# Substitutions in a nanobody against a helix-turn-helix protein

The starting design was a nanobody modelled against an HTH cro/C1-type domain-containing protein from the Sinorhizobium/Ensifer group, lying across neighbouring helices and their loops. All structures and binding effects were computational predictions, with no experimental measurements involved. Residues are numbered sequentially along each chain, not by an antibody scheme.

Target sequence: MSRGSLKDNTAETDIRIGQRIRHFRQAQGLSQTDLASAVGVTFQQMQKYEKGTNRVSTSALILICKTLGITPNDVIGQFFEQEPASAASRLVEESAALKSTLAEIRRRIAA

Starting nanobody: QVQLQESGGGLVQAGGSLRLSCAASGSTSGIIRWGWYRQAPGKQREFVAISVDDFIQYAGSVKGRFTISRDNAKNTVYLQMNSLEPEDTAVYYCNVVQGRVGYWGQGTQVTVSA

In silico complex, binder last:
């Protein structure tokens, strides 16, 4: 395995991207097969995307995001949250939205 | 909380048509994706169609024969299925996403006889 290649330099990024895709897929109650078929790839390809062992092209990411009804920022925004004031404001807003969603889910489960 | 009810399934001869409906009830504001999946006996569930904002996508096997549409006022998605083939026989499931969380219906049976 060569050091300094693009693959090596982006390996951790690919893993974290895959983890975000898996997160949203699971939250939607979709199996890897469900998502794979909607995107037009095999189950094995989707599994590799989620593990980060196969890189997701920009065009594949767009299609995955549209299929899941999320934005690319939901997946890759984590890599750009270094600006203190602006990032903090977005985190507060996003946290409030997530708390509201969780409260709705909890009300549904408790009923 | 979102409850989904599919309807419109049934028995139809090959070449026929059916229109499936999936009505959402309960706390339905913020539904952003409507989808149809199907599962034939002994097979894995497969994608049929999705509608997200202006984005619509179909499985290759149904493109040109099936049309997804929705009525936001009624919180209902439809699947118009034309030129049905025996291979379309399956339980059809509605799936929606609200607040990035997915919900599934109980399914409606579609049977296409030769």
């Amino acid at each position: 395995m060569s050091r300094g290649s693009l693959k090596d330099n982006t390996a951790e990024t690919d893993i974290r991207i895959g983890q975000r895709i898996r997160h949203f897929r699971q939250a939607q109650g979709l199996s890897q097969t469900d998502l794979a078929s909607a995107v037009g790839v095999t189950f094995q390809q989707m599994q590799k995307y989620e593990k980060g062992t196969n890189r997701v092209s920009t065009s594949a990411l767009i299609l995955i995001c549209k299929t899941l009804g999320i934005t690319p920022n939901d997946v890759i925004g984590q890599f750009f949250e270094q600006e203190p004031a602006s990032a903090a404001s977005r985190l507060v807003e996003e946290s409030a939205a997530l708390k509201s969603t969780l409260a709705e889910i909890r009300r549904r489960i408790a009923a | 909380q979102v409850q989904l009810q599919e309807s419109g399934g049934g028995l139809v001869q090959a070449g026929g048509s059916l229109r499936l409906s999936c009505a959402a009830s309960g706390s339905t504001s913020g539904i952003i994706r409507w989808g149809w999946y199907r599962q034939a006996p002994g097979k894995q569930r497969e994608f049929v169609a999705i509608s997200v904002d202006d984005f619509i996508q179909y499985a290759g096997s149904v493109k040109g024969r099936f049309t997804i549409s929705r009525d936001n006022a009624k919180n209902t998605v439809y699947l118009q299925m034309n030129s049905l083939e025996p291979e379309d026989t399956a339980v059809y499931y509605c799936n929606v996403v609200q607040g990035r969380v997915g919900y599934w219906g109980q399914g409606t049976q579609v049977t296409v006889s030769a």

The nanobody's framework residues Tyr37, Arg45, Phe47 and Trp104 covered the target from Gly29 to Ala38, with Arg45 forming a salt bridge to Asp34. CDR1 and CDR2 met the target between Leu63 and Gly69, while CDR3 reached its Phe24, Ala27, Gln28 and Asp74. Each candidate was made from, and compared with, the best design so far, called the reference.

## Phe55 to Asp and Val101 to Trp

This candidate was predicted to bind less tightly than the starting design. No reliable pose emerged. In CDR2, Phe55 had packed against target Leu63 and Lys66, a nonpolar contact that aspartate would imitate poorly. In CDR3, Val101 had only grazed target Ala27 and Gln28. Either substitution could have been responsible.

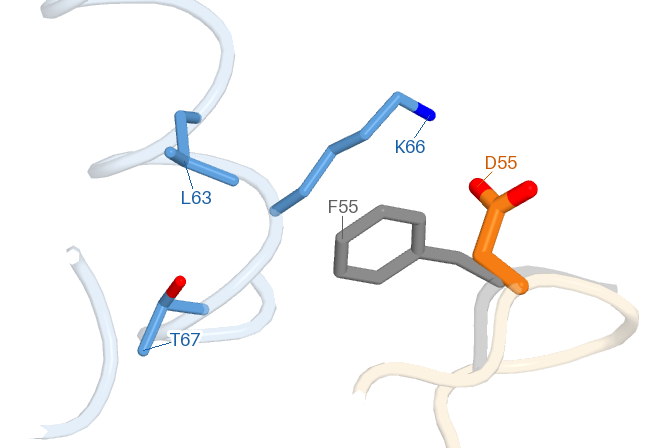
Phe55 to Asp, overlaid on the earlier pose near Leu63, Lys66 and Thr67, with the old side chain gray, the new one orange and target residues blue. In every panel, a dashed line is a polar contact in that particular model; only those that persist from model to model count as bonds in the text.

## Val52 to Tyr and Gln57 to Asn

Per the model, these CDR2 substitutions probably enhanced recognition, and the candidate became the reference. Val52 had scarcely reached target Lys66 and Gly69, whereas tyrosine packed against Lys66, plausibly the source of the gain. Asn57 kept glutamine's hydrogen bond to the target's Ala38 backbone. Binder Arg33 and Val97 gained packing on Gly69, although Arg33 and Trp104 lost hydrogen bonds to Gln28 and Gly29, respectively.

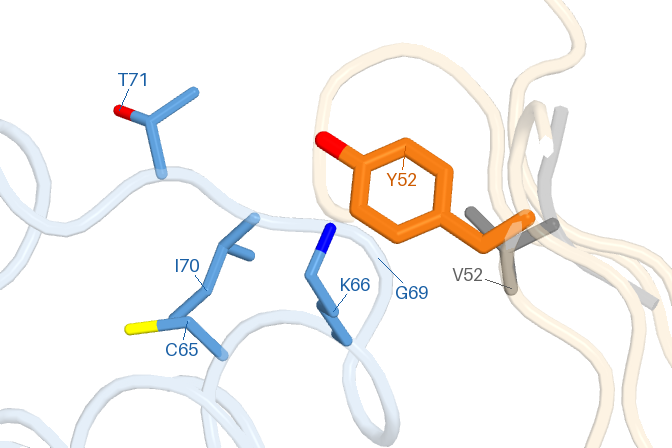
Val52 to Tyr beside target Lys66, Gly69 and Ile70.

## Ile50 to Phe and Tyr52 to Ile

With both applied, predicted binding was reduced. In CDR2, Phe50 added target Lys66 to isoleucine's contact with Thr67, but Ile52 only brushed Lys66 and Gly69. Binder Arg33 and Val97 also left Gly69. The larger ring at 50 apparently did not offset the contacts lost.

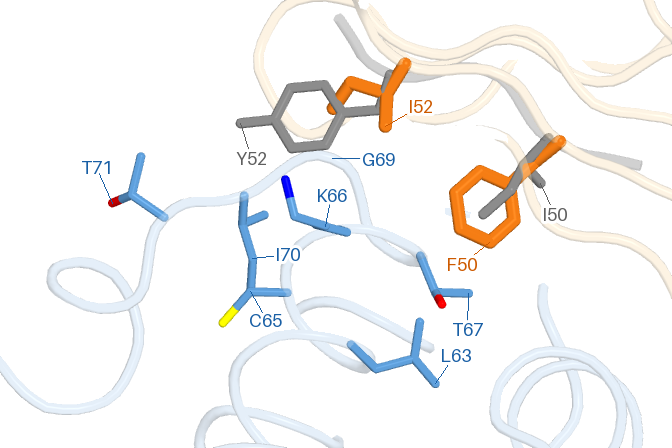
Ile50 to Phe and Tyr52 to Ile near target Leu63, Lys66, Thr67 and Gly69.

## Tyr52 to Lys and Val101 to Leu

This variant was predicted to bind far less tightly than the reference. Neither new residue held a stable contact, so tyrosine's packing on target Lys66 disappeared. Repulsion between Lys52 and Lys66 may have contributed, though its effect was not separated from that of Leu101.

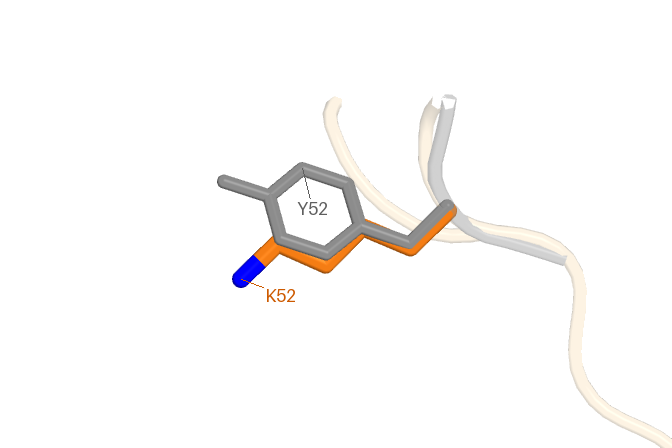
Tyr52 to Lys, with the old binder overlaid on the new pose and no target residue near enough to draw.

## Arg100 to Val

In the model, this CDR3 substitution probably impaired recognition. Arginine had packed on target Phe24 and Asp74 and formed a salt bridge with the latter. Valine kept only the Phe24 contact, suggesting that nonpolar packing could not replace the charge pair.

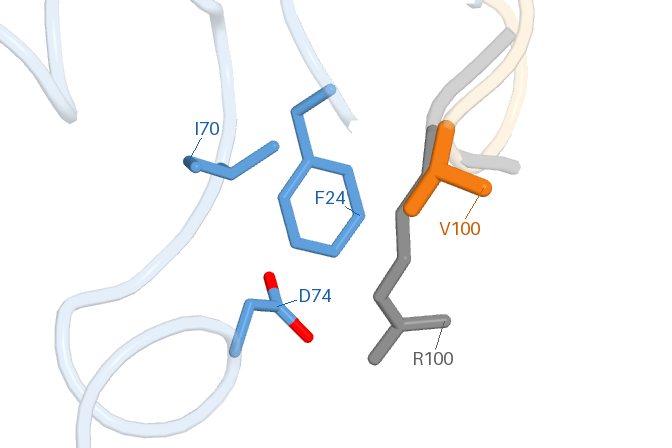
Arg100 to Val among target Phe24, Ile70 and Asp74.

## Phe55 to Ile and Gly102 to Ala

With these substitutions, computed binding fell sharply. Ile55 retained target Lys66 but lost Leu63. In CDR3, Gly102 had made a backbone-to-backbone hydrogen bond with target Ala27, whereas alanine packed on Gln28 instead, and binder Val97 lost its hold there. A new salt bridge from binder Asp53 to Lys66 evidently did not compensate.

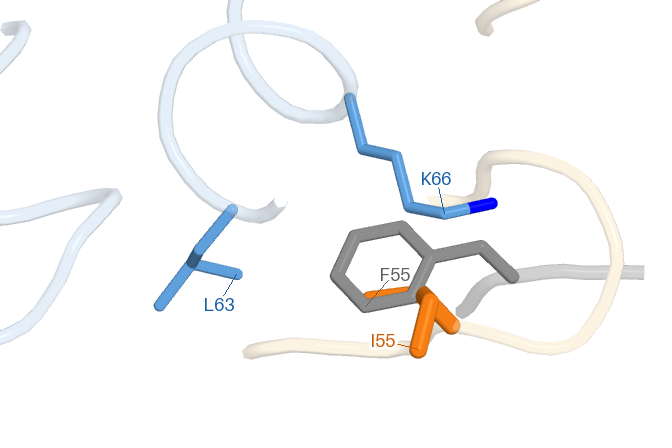
Phe55 to Ile beside target Leu63 and Lys66.

## Tyr52 to Val and Gly99 to Asn

The candidate was expected to bind less tightly than the reference. Valine again made only glancing contact with target Lys66 and Gly69, and CDR3 position 99 had no lasting contact before or after. Losing tyrosine's packing was the likelier cause.

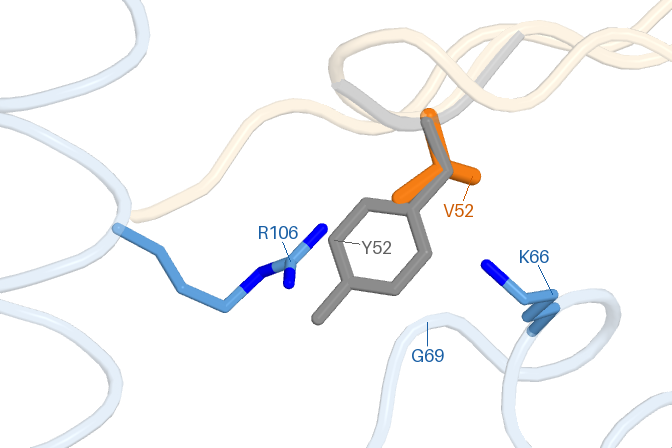
Tyr52 to Val near target Lys66, Gly69 and Arg106, with the old binder overlaid on the new pose.

## Phe55 to Trp and Gly102 to Phe

According to the model, this pair probably weakened recognition. Trp55 preserved the packing on target Leu63 and Lys66. Phe102, like alanine, traded the Ala27 hydrogen bond for packing on Gln28, which binder Val97 lost. That recurring pattern cast suspicion on position 102.

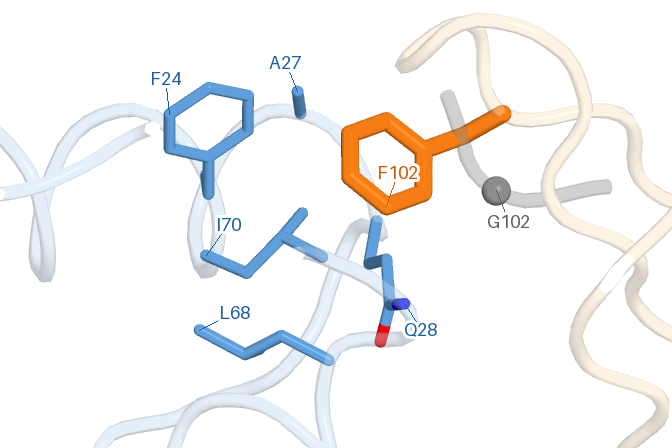
Gly102 to Phe near target Phe24, Ala27 and Gln28.

## Val97 to Ile

With this CDR3 substitution, predicted binding declined. Valine had packed on target Gln28 and Gly69, while isoleucine touched only Gln28. The extra methylene may have fitted poorly, although the contacts did not show why.

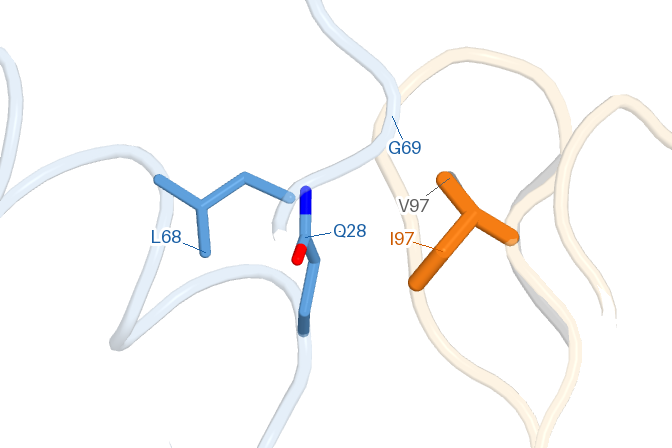
Val97 to Ile near target Gln28, Leu68 and Gly69, with the old binder overlaid on the new pose.

## Tyr52 to Val and Gly99 to Asp

This variant was predicted to bind more weakly than the reference. Val52 gave up the packing on target Lys66, and Asp99 found no steady partner. Binder Arg33 regained its hydrogen bond to Gln28, but Val97 lost Gly69 and Arg100 packed less on Asp74.

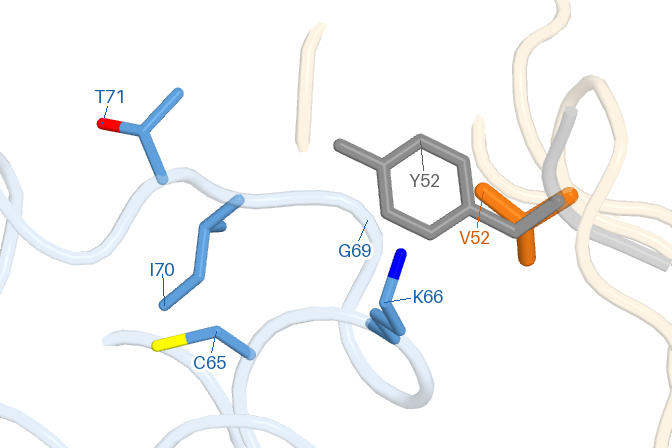
Tyr52 to Val beside target Cys65, Lys66 and Gly69.

## Tyr52 to Val and Ile56 to Thr

Per the model, these substitutions probably impaired recognition. CDR2 position 56 made no sustained contact with either side chain, and Val52 again fell short of packing on target Lys66. Similar declines with different accompanying substitutions implicated valine, though it was never reintroduced alone.

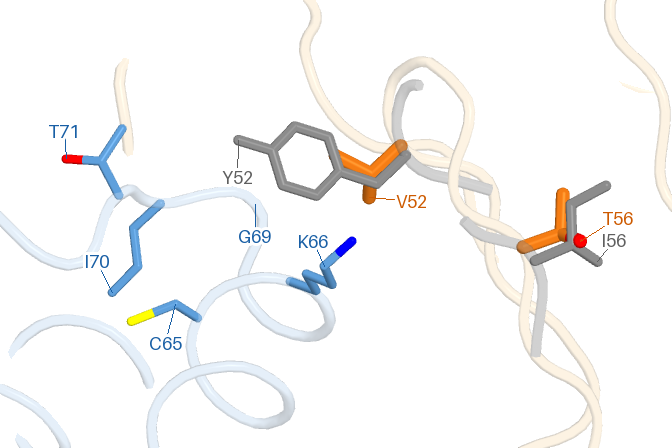
Tyr52 to Val and Ile56 to Thr, with target Lys66, Gly69 and Ile70.

## Arg33 to Tyr and Tyr52 to Asn

With both applied, predicted binding was enhanced, and this candidate became the reference. In CDR1, Tyr33 kept arginine's hydrogen bond to the target's Thr67 backbone and its packing on Gly69, while adding packing on Thr67 and a hydrogen bond to Gln28. Asn52 exchanged packing on target Lys66 for a hydrogen bond to its backbone. Backbone carbonyls at a helix end are often free to accept hydrogen bonds, which may explain why these side chains suited the site, though their contributions were not separated. Binder Gln44 and Arg100 gained packing on Thr33 and Ile70, respectively, while Ile32 left Gly69.

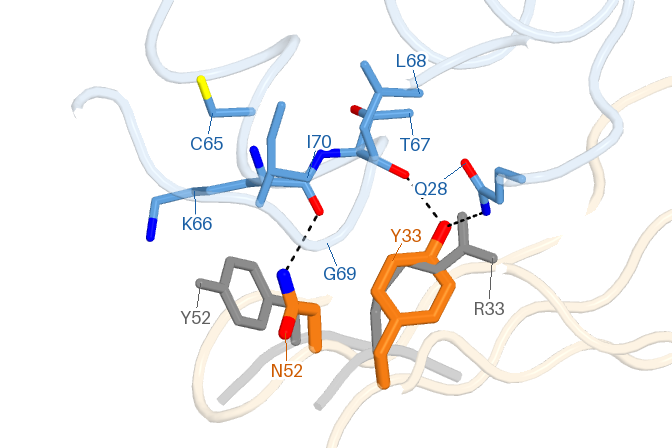
Arg33 to Tyr and Tyr52 to Asn around target Gln28, Lys66, Thr67 and Gly69.

## Ile50 to Pro

The proline variant was predicted to bind far less tightly. Isoleucine's packing on target Thr67 vanished, and binder Tyr33 lost its Thr67 hydrogen bond and Gly69 contact. Proline, which is short and lacks a backbone NH, may have distorted the strand leading into CDR2.

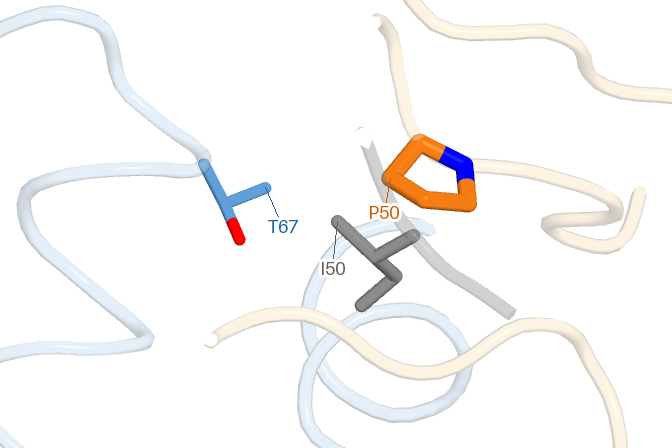
Ile50 to Pro beside target Thr67.

## Gly102 to Leu

In the model, this substitution probably impaired recognition severely. No dependable pose was found. Together with the alanine and phenylalanine candidates, this suggested that the close backbone approach to target Ala27 left little room for a side chain.

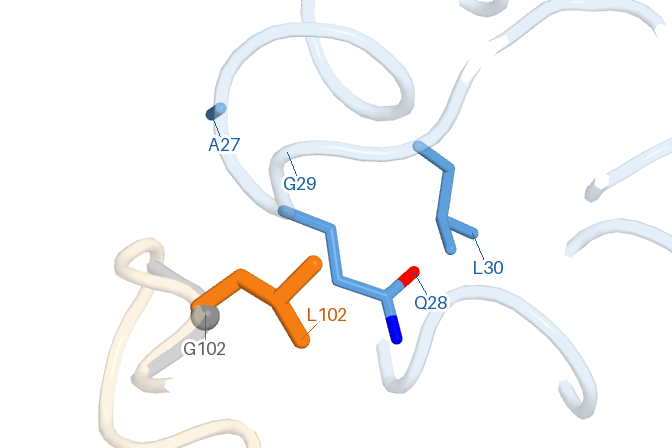
Gly102 to Leu, overlaid on the earlier pose near target Ala27, Gln28, Gly29 and Leu30.

## Phe55 to Trp

With this substitution alone, computed binding improved, and the candidate became the reference. Tryptophan kept phenylalanine's packing on target Leu63 and Lys66 and extended it to Thr67, presumably because the broader ring covered more of the helix. Phe102 was thus the likelier liability in the earlier pairing, although the background had since changed.

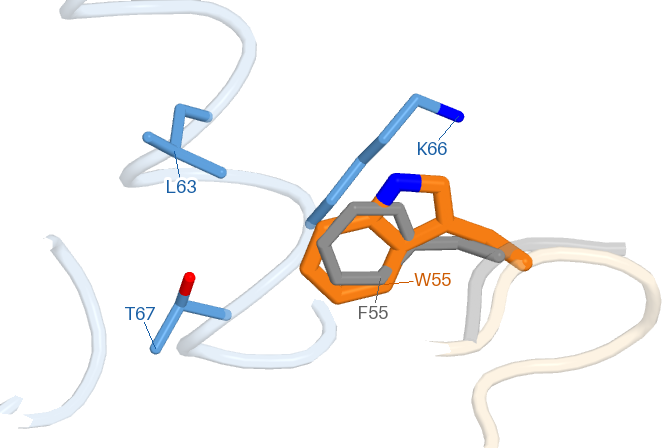
Phe55 to Trp against target Leu63, Lys66 and Thr67.

## Arg100 to Asn

This variant was expected to bind far less tightly than the reference. It yielded no trustworthy pose. Arginine had packed on target Phe24 and Ile70 while pairing with Asp74, and short, neutral asparagine probably supplied neither the reach nor the charge.

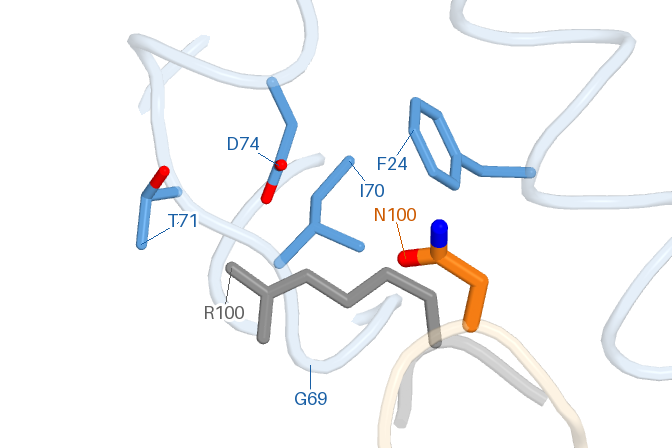
Arg100 to Asn, overlaid on the earlier pose near target Phe24, Ile70 and Asp74.

## Val97 to Tyr and Arg100 to Leu

Per the model, this pair probably impaired recognition greatly. Again, no pose could be assigned with confidence. Leucine could not form the salt bridge to target Asp74, and tyrosine may have crowded valine's place against Gln28.

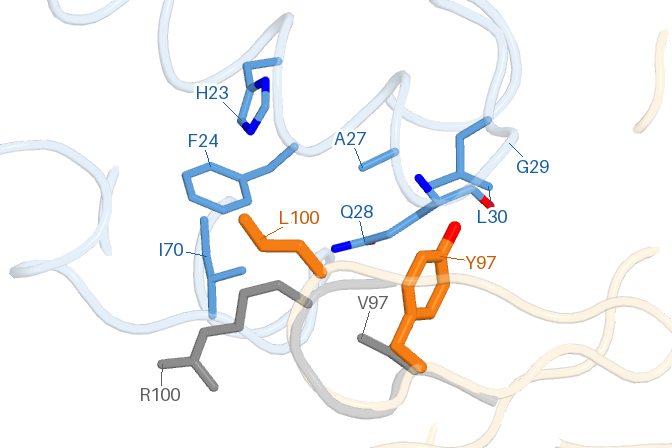
Val97 to Tyr and Arg100 to Leu, overlaid on the earlier pose near target Phe24, Ala27, Gln28 and Ile70.

## The resulting design and the target's preferences

The best design carried Arg33 to Tyr, Val52 to Asn, Phe55 to Trp and Gln57 to Asn. Its interface was modelled with confidence, and it was predicted to bind far better than the start.

Final nanobody: QVQLQESGGGLVQAGGSLRLSCAASGSTSGIIYWGWYRQAPGKQREFVAISNDDWINYAGSVKGRFTISRDNAKNTVYLQMNSLEPEDTAVYYCNVVQGRVGYWGQGTQVTVSA

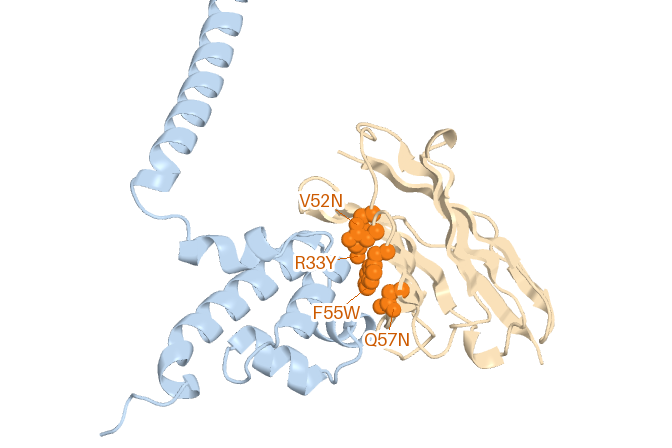
The final complex, with the target pale blue, the binder pale orange and side chains differing from the start as orange spheres.

Along the target's Leu63 to Gly69 stretch, the predictions favored a broad aromatic at binder position 55, isoleucine at 50, and Tyr33 with Asn52 to hydrogen-bond to the backbone. In CDR3, they favored compact Val97 against target Gln28, long, positive Arg100 spanning Phe24, Ile70 and Asp74, and Gly102 beside Ala27. Binder Asn57 bonded to the target's Ala38 backbone, and the untested framework residues Tyr37, Gln44, Arg45, Phe47 and Trp104 held the surface from Gln28 to Ala38.

The predictions disfavored proline at 50, larger residues at 97, neutral replacements at 100 and added side chains at 102. On evidence from paired substitutions only, they also disfavored valine, isoleucine or lysine at 52 and non-aromatic residues at 55.